# Substitutions in a nanobody against a BrnT family toxin

The target was a BrnT family toxin from Microcystis, possibly one domain of it.

Target sequence: MKYEWDQDKSDANLEKHGLSFEDAPLVFGGKCVTFEDSRFVYGEIRYITLGKLKGRVVLIVHTPRSNKTRIISMRKANNREQKIYQKRLEEN

Starting nanobody, numbered sequentially along the chain: QVQLVESGGGLVQAGGSLRLSCAASERTRNLMWMGWFRQAPGKEREFVAAILLVLGETDYADSVKGRFTISRDNNKNTISLQMNSLKPEDTAVYYCAASNGLFFNAGPEYWKHWGQGTQVTVSS

Modelled complex:
């Protein structure tokens, strides 16, 4: 799988959240749960993936680009999101 | 093609109680939220209550907190709304709704599936 991102946004994400987009492939390589992002009207379809990075559940916003996945943001999952992740894995 | 069917509406005196039910079709596996909205004549559709199906957590509009309770029947793909201490301002058509989104949103435009509605009338 191929990934892309805006490096300035990855650097800012690392500064604010302690998470570099360079780690996104590790998250997608594990067990994931993905939802369509319906929080806003976007000019494009966006997705939200919950997955693990180094033992922690993280939330990744991404969108498809041709044969690549564009990473938009990454953060630690909150308590509700962690519970959703665990419950959805048990159902699958 | 989720189909939602409401029941339980009717006429009730102020201070009374009513219980609404909404049954969802077998195609509910990807649903994240189910809930209730209401619309009084001349007003916009407003959020009433919602339940996160996977965890059972609930959210309520401030105007109904403490009076209304949303619940889920795990065996029937059915949600209910218990409405206690009803007031004339609760008079509206009540709509069942469902959403596939990860996050709760009170805006009706974020909900993909809707029932046909059931009338609740609270007399003085």
């Amino acid at each position: 799988m191929k990934y892309e991102w805006d490096q300035d946004k990855s650097d800012a994400n690392l500064e604010k959240h302690g998470l570099s987009f360079e780690d996104a492939p590790l998250v997608f390589g594990g067990k994931c749960v993905t939802f369509e992002d319906s929080r806003f009207v976007y000019g494009e379809i966006r997705y939200i993936t919950l997955g693990k990075l180094k033992g922690r559940v993280v939330l990744i916003v991404h969108t498809p680009r041709s044969n690549k996945t564009r990473i938009i943001s990454m953060r630690k999952a909150n308590n509700r999101e962690q519970k959703i992740y665990q419950k959805r894995l048990e159902e699958n | 093609q989720v189909q939602l069917v409401e029941s339980g509406g009717g006429l009730v005196q102020a201070g009374g109680s009513l219980r609404l039910s909404c049954a969802a079709s077998e195609r509910t596996r990807n649903l994240m939220w189910m809930g209730w909205f209401r619309q009084a004549p001349g007003k916009e559709r407003e959020f009433v209550a919602a339940i996160l199906l996977v965890l059972g957590e609930t959210d309520y509009a401030d105007s109904v907190k403490g009076r209304f309770t949303i619940s889920r029947d795990n065996n029937k793909n059915t949600i209910s709304l218990q409405m206690n201490s009803l007031k004339p301002e609760d008079t509206a058509v009540y709509y069942c709704a469902a959403s596939n989104g990860l996050f709760f949103n009170a805006g009706p435009e974020y909900w993909k599936h809707w029932g046909q509605g059931t009338q609740v009338t609270v007399s003085s």

All structures and effects on binding were computed predictions, not measurements.

## Trial 1: L55M/F103L

The binder's Leu55, in CDR2, lay against the target's helical residues Lys83, Ile84 and Lys87, while Phe103 in CDR3 rested on target Arg39 and Ile48. With L55M/F103L, the design ranked far below the starting sequence, which remained the baseline. No reliable complex emerged. Both substitutions preserved hydrophobicity, so shape may have mattered at one or both positions.

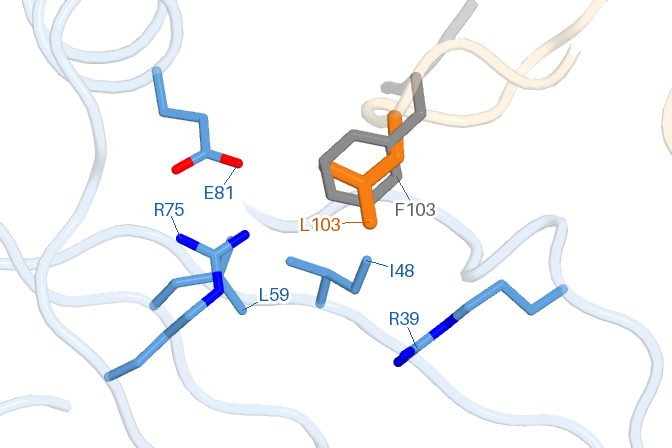
F103L, with the old side chain gray, the new one orange and target residues, including Arg39 and Ile48, blue. In every panel, a dashed line is a polar contact in that particular model; the text counts only contacts that most of the models share.

## Trial 2: L31I/D59F

Leu31 in CDR1 had no consistent partner, and Asp59 in CDR2 only grazed target Arg80. L31I/D59F was predicted to be harmless but no improvement, and was not kept. Neither new side chain engaged the target steadily, which probably explained the tolerance, although binder Leu52 lost its packing against Arg80.

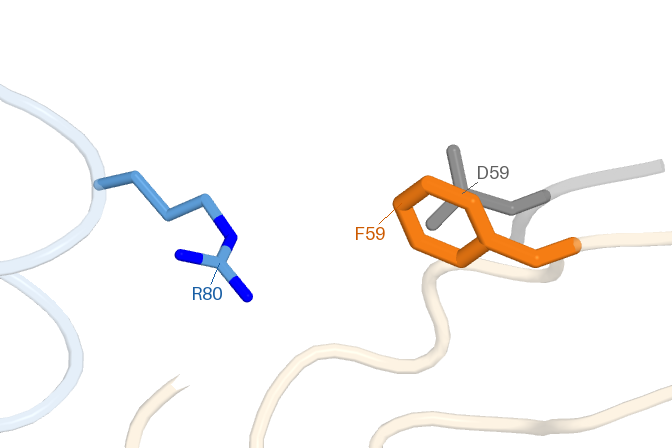
D59F beside target Arg80.

## Trial 3: L102A/F103I/Y110G

Three CDR3 side chains shrank: Leu102, which sat among target Phe35, Ile48 and Ile84; Phe103, on Arg39 and Ile48; and Tyr110, on the loop residues Ser38 and Arg39. The variant ranked far worse and could not be placed with confidence. Lost hydrophobic contact was a plausible cause, though no single substitution could be blamed.

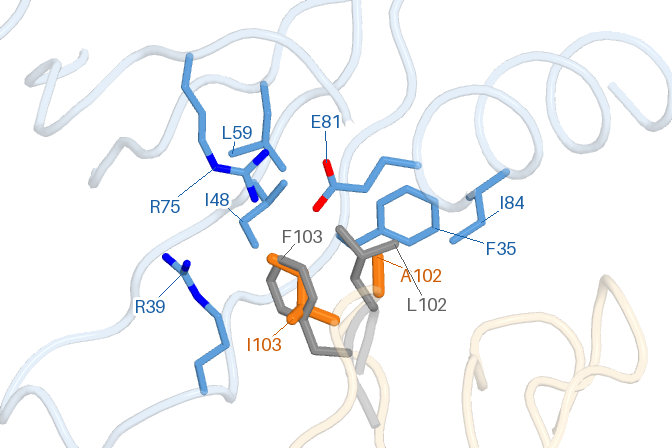
F103I and L102A near target Phe35, Arg39, Ile48 and Ile84.

## Trial 4: L102Y/F103A/N105Q

The binder's Leu102 and Phe103 shared target Ile48, and Asn105 brushed target Arg39. L102Y/F103A/N105Q ranked lower than the baseline.

Tyr102 packed against target Phe35, Arg39, Ile48 and Glu81, hydrogen-bonded to Glu81, and used its backbone to bond with Glu36 and Ser38. Ala103 and Gln105 also bonded to Ser38. However, position 102 left Ile84, position 103 left Ile48, and binder Leu52 left Arg80. The added hydrogen bonds apparently did not repay that packing, perhaps because polar groups must give up water to form them.

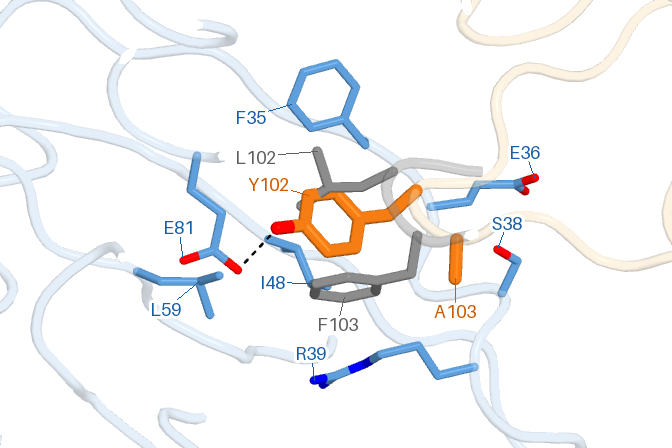
L102Y and F103A with target Phe35, Glu36, Ser38, Ile48 and Glu81.

## Trial 5: L52F/E57T/G101A/Y110F

In CDR2, Leu52 contacted target Arg80 and Ile84, and Glu57 formed a salt bridge with Arg80. In CDR3, Gly101 skimmed target Ser38, where Tyr110 also lay. Together, the substitutions were predicted to be very harmful, leaving the binding mode uncertain. Threonine cannot supply glutamate's negative charge, so losing the salt bridge was one likely contributor.

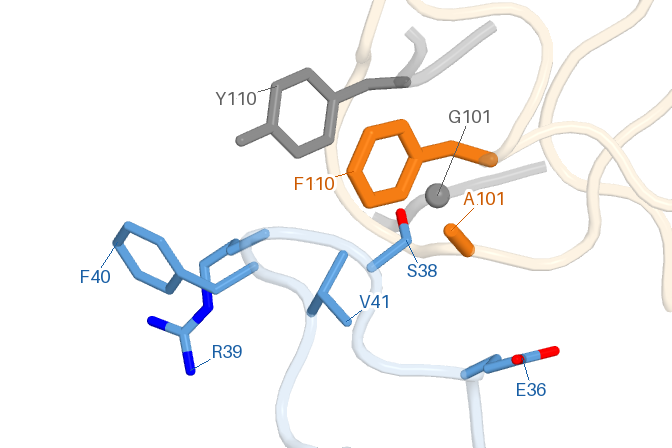
Y110F and G101A near target Glu36, Ser38 and Arg39.

## Trial 6: N30S/L55A/Y110V

This trial shortened the binder's Asn30, in faint contact with target Arg88, along with Leu55 on the target helix and Tyr110 on the target loop. It ranked far lower, with no dependable arrangement of the two chains. Alanine probably could not span Ile84 and the hydrocarbon stems of the neighboring target lysines as leucine had.

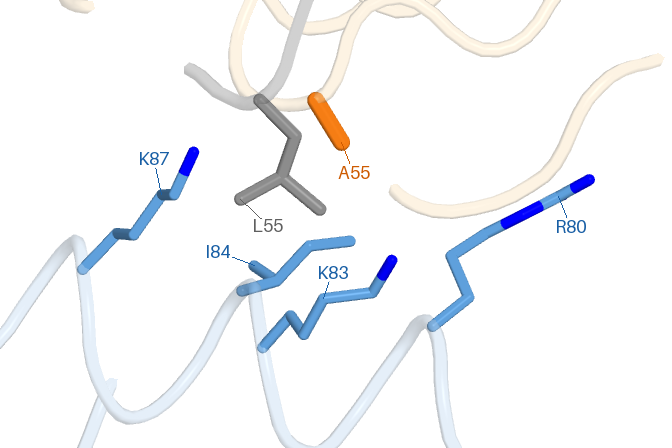
L55A facing target Arg80, Lys83, Ile84 and Lys87.

## Trial 7: M32F/N105Q

Met32 in CDR1 bridged target Phe35, on a strand, and Ile84, on the helix. Binder Asn105 lightly touched Arg39. The ranking was much worse for M32F/N105Q. Phe32 kept Phe35 but exchanged Ile84 for target Arg88, and Gln105 settled against Arg39. A rigid ring may have fitted poorly in a space that flexible methionine could adapt to.

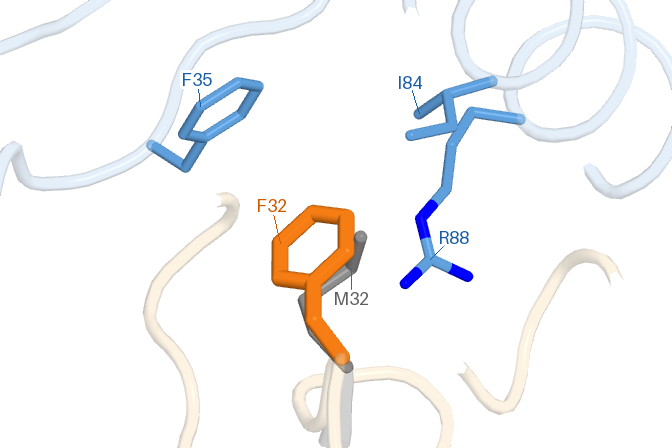
M32F among target Phe35, Ile84 and Arg88.

## Trial 8: N30Q/L31H/M32W/F103W

Tryptophan replaced both binder Met32, on target Phe35 and Ile84, and Phe103, on Arg39 and Ile48. The more peripheral Asn30 and Leu31 of CDR1 changed too. The design ranked far below the baseline and gave no trustworthy complex. Crowding by the bulky indole rings was a reasonable but unconfirmed explanation.

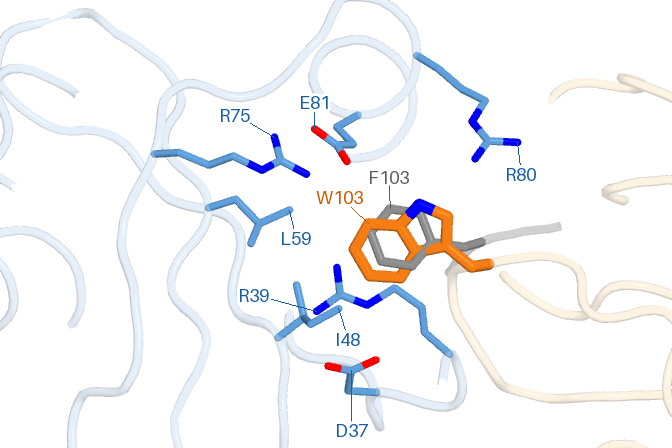
F103W near target Arg39, Ile48, Leu59 and Glu81.

## Trial 9: L52N/N100A/N105Y

Binder Leu52 leaned on target Arg80 and Ile84, whereas Asn100 and Asn105 in CDR3 only just reached Phe35 and Arg39, respectively. L52N/N100A/N105Y ranked about level with the baseline and was not carried forward.

Asn52 scarcely met Arg80, but binder Leu55 and Glu57 now packed there, and the Leu31 backbone bonded to target Arg88. Tyr105 covered Ser38 and Arg39, while binder Phe103 lost Arg39. Gains and losses seemed to cancel.

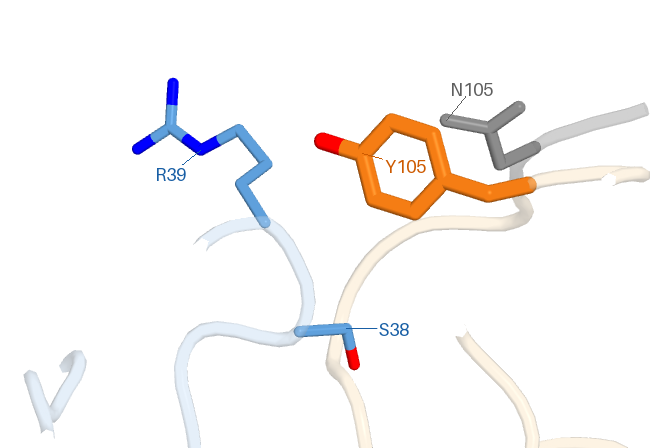
N105Y beside target Ser38 and Arg39.

## Trial 10: L31K/L55F/Y110R

Positive charges replaced the binder's unengaged Leu31 and its Tyr110, which lay on target Ser38 and Arg39. The helix-facing Leu55 became aromatic. This combination was predicted to be strongly harmful. Without a credible complex, contacts could not explain the result, although a preference for leucine's shape at position 55 would fit.

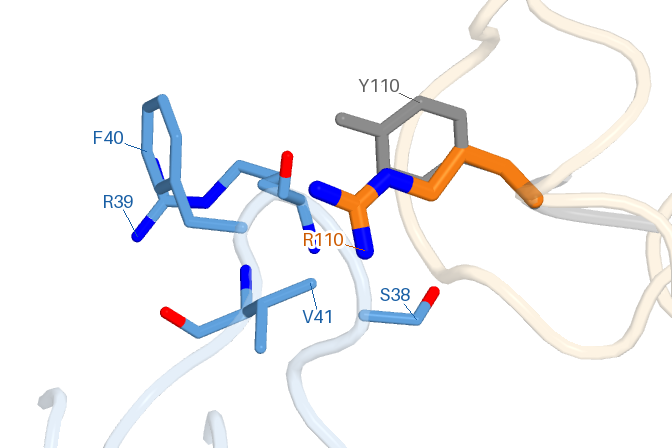
Y110R laid onto the earlier design's pose, near target Ser38, Arg39, Phe40 and Val41.

## Trial 11: N30R/L55E/N105Y/Y110N

Here binder Leu55, against target Lys83, Ile84 and Lys87, became glutamate. Binder Asn30, near Arg88, also changed, as did Asn105 and Tyr110 by Arg39. The variant ranked far worse, and its position on the target was unresolved. An acid might seem suited to nearby lysines, but burying its charge against Ile84 could have been costly.

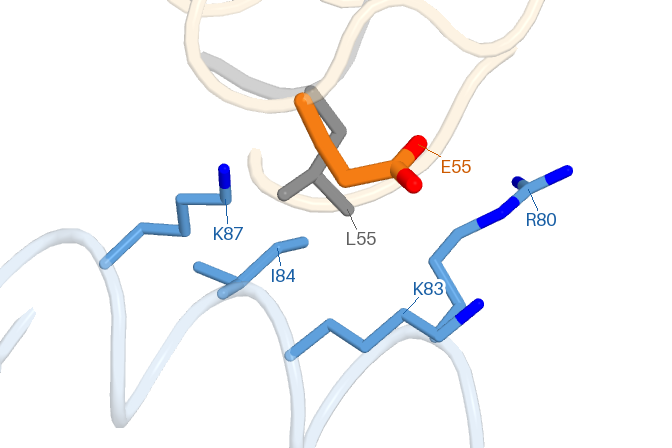
L55E facing target Lys83, Ile84 and Lys87.

## Trial 12: W33Q/E57T/G101N/Y110D

The binder's Trp33 grazed target Arg80, and Glu57 paired with that arginine's charge. Gly101 and Tyr110 in CDR3 bordered target Ser38. Replacing all four left the design ranked far lower, with no convincing binding mode. Removal of the salt bridge was again a suspect, though the other substitutions obscured its share.

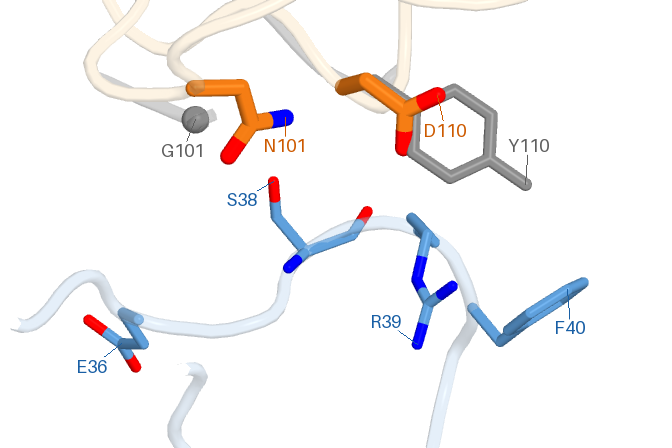
Y110D and G101N laid onto the earlier design's pose, near target Glu36, Ser38 and Arg39.

## Trial 13: L102S/Y110M

Binder Leu102 occupied the target's hydrophobic patch of Phe35, Ile48 and Ile84, and Tyr110 lay along the target loop. L102S/Y110M ranked much worse and yielded no reliable structure of the pair. A small, polar serine would probably have left that patch poorly covered.

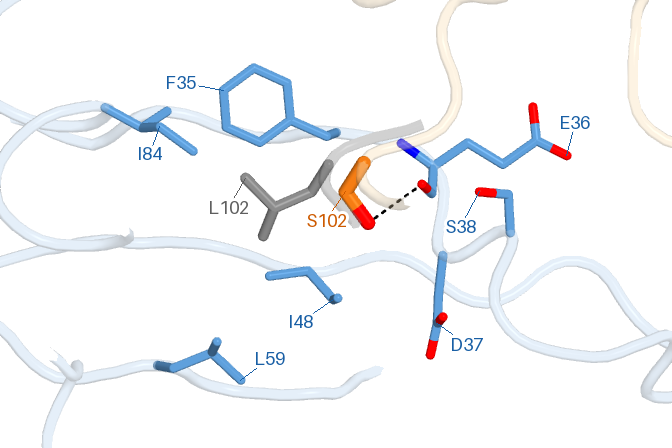
L102S with target Phe35, Ile48, Leu59 and Ile84.

## Trial 14: M32W/N105D

The substitutions enlarged binder Met32, between target Phe35 and Ile84, and put a charge at binder position 105, on the fringe of Arg39. They were predicted to be very harmful, and the chains found no settled fit. As with phenylalanine, the result suggested too little room for an aromatic ring at position 32.

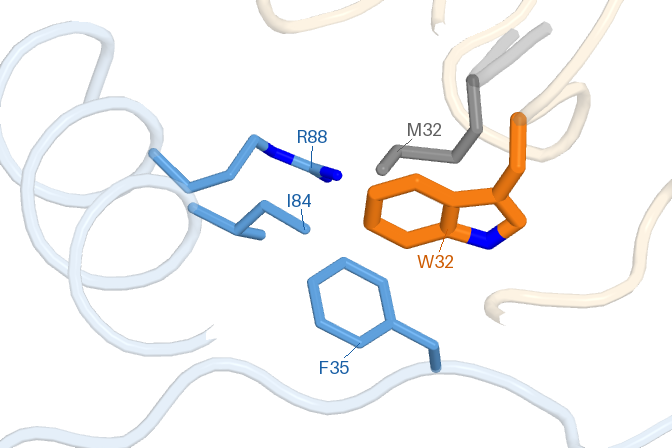
M32W among target Phe35, Ile84 and Arg88.

## Trial 15: L102E/N105V

Glutamate replaced binder Leu102 on the hydrophobic patch, and valine replaced Asn105 near target Arg39. The design ranked far lower, so the starting sequence was still the baseline. No firm contacts could be assigned, but stripping water from a carboxylate among nonpolar residues would be expected to weaken binding.

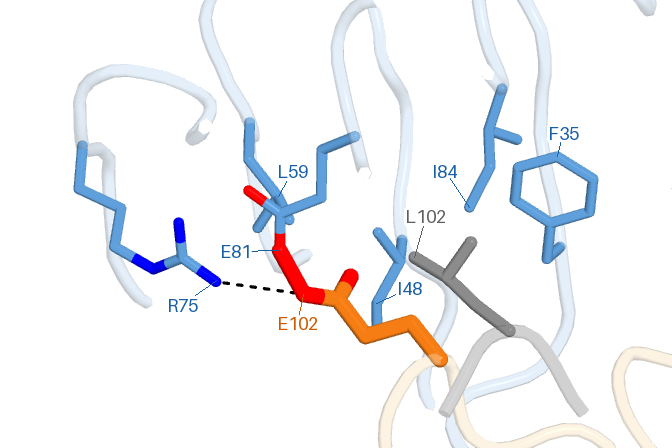
L102E near target Phe35, Ile48, Glu81 and Ile84.

## Trial 16: L52N/E109R

Binder Leu52 rested on target Arg80 and Ile84, while Glu109 in CDR3 had no lasting contact. L52N/E109R ranked higher and became the baseline.

Arg109 reached the target loop, packing against Val41 and hydrogen-bonding to Tyr42. Asn52 only brushed Arg80, and binder Leu55 traded Lys83 for Arg80. The backbone of binder Leu31 bonded to target Arg88, and that of Asn100 to the backbone of target Glu36. Since L52N had belonged to a neutral combination in trial 9, arginine's reach was a plausible source of the gain, but neither substitution was tested alone.

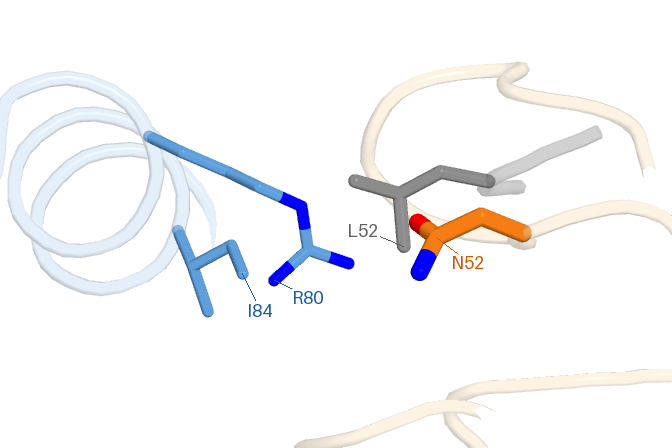
L52N beside target Arg80 and Ile84.

## Trial 17: N30R/M32A/V54I/G101A

Binder Met32 contacted target Phe35 and Ile84, and Val54 in CDR2 contacted Ile84 and Lys87. Binder Asn30 skirted Arg88, as Gly101 did Glu36 and Ser38. The four substitutions were predicted to be helpful, and all entered the baseline.

Ala32 retained Phe35, while Ile54 added Phe35 and Arg88 to valine's partners. Arg30 and Ala101 stayed marginal. Binder Leu55 regained Lys83, and Arg109 lost its packing on Val41. Shrinking position 32 may have made room for the larger isoleucine, with two binder loops sharing one hydrophobic surface.

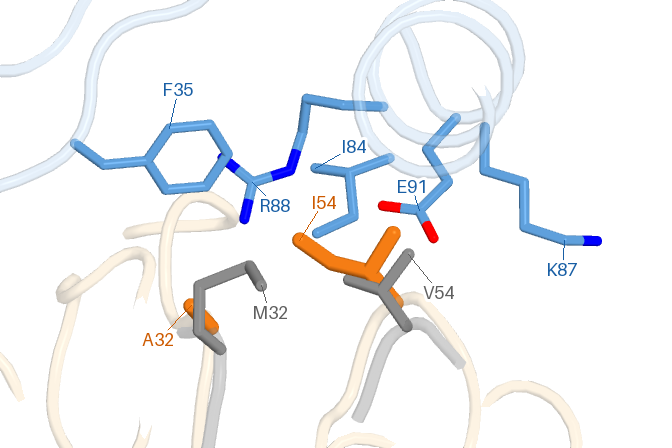
V54I and M32A with target Phe35, Ile84, Lys87 and Arg88.

## Trial 18: L31I/W33Y/I54S/A101G

Binder Ile54 now spanned target Phe35, Ile84, Lys87 and Arg88, and the Leu31 backbone bonded to Arg88. Binder Trp33 and Ala101 made only glancing contacts. L31I/W33Y/I54S/A101G ranked worse and was dropped.

Tyr33 and the binder's Leu102 backbone gained hydrogen bonds to target Arg80, but Ser54 hardly reached the helix. Position 31 lost its bond, binder Leu55 lost Lys87, and Leu102 lost a backbone bond with target Glu36. As in trial 4, new polar contacts seemingly failed to offset lost packing.

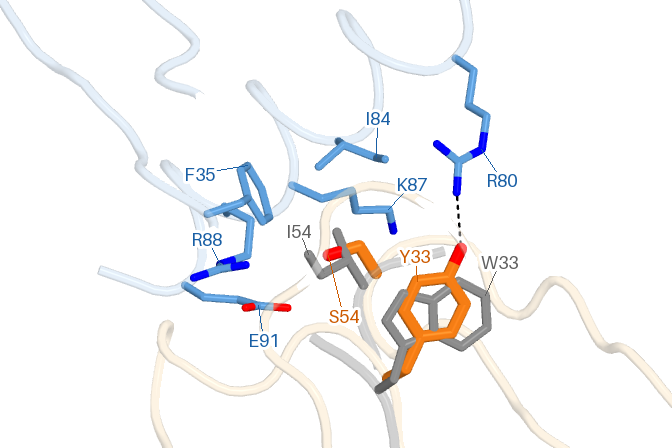
I54S and W33Y near target Phe35, Arg80, Ile84 and Lys87.

## Trial 19: R29S/L31I/Y110A

Arg29 in CDR1 had no steady partner, binder Leu31 bonded through its backbone to target Arg88, and Tyr110 by now packed only against target Ser38. R29S/L31I/Y110A ranked better and was kept.

Ser29 remained unengaged, Ile31 preserved the backbone bond, and Ala110 merely grazed Ser38 and Val41. Binder Arg109 recovered Val41, and the Leu102 backbone bonded to target Arg80. Removing the ring may have let CDR3 settle differently. Tyr110 was dispensable in this setting, although every earlier trial replacing it had fared badly, a caution against blaming one member of a group of substitutions.

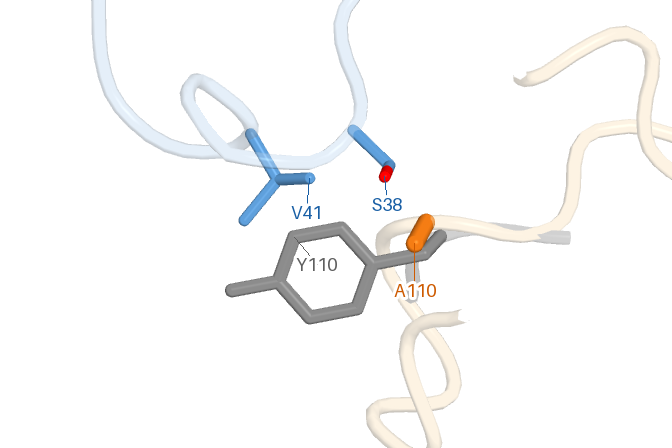
Y110A beside target Ser38 and Val41.

## The resulting design

The best design came from trial 19 and carried R29S/N30R/L31I/M32A/L52N/V54I/G101A/E109R/Y110A. It ranked far higher than the start, with a confidently predicted interface.

Final sequence: QVQLVESGGGLVQAGGSLRLSCAASERTSRIAWMGWFRQAPGKEREFVAAINLILGETDYADSVKGRFTISRDNNKNTISLQMNSLKPEDTAVYYCAASNALFFNAGPRAWKHWGQGTQVTVSS

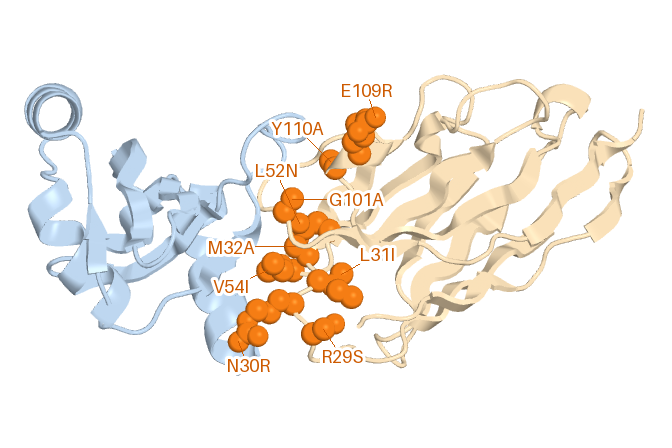
The whole final complex, with the target pale blue, the binder pale orange and side chains that differ from the start as orange spheres.

## What the predictions favored

The predictions favored hydrophobic coverage of target Phe35, Ile48 and Ile84 and the adjoining helix. The binder supplied this with branched aliphatic side chains at Ile54, Leu55 and Leu102, an aromatic ring at Phe103, and a small Ala32. At the edges, the favored design had an acidic Glu57 paired with target Arg80 and a long Arg109 lying against target Val41 and Tyr42.

Hydrogen bonds surrounded this packing. Binder Asn100 and Leu102 paired backbone to backbone with target Glu36, and Asn100 also bonded to target Thr34 and Arg88. Binder Ile31 held Arg88 as well, while Phe103 and Asn105 bonded to target Ser38.

The predictions disfavored designs with aromatic rings at binder position 32, serine at 54, small or charged residues at 102, or replacements for Leu55, Glu57 or Phe103. Because substitutions always came in groups, each preference remained an inference. The recurring pattern was that extra hydrogen bonds did not rescue designs that gave up hydrophobic fit.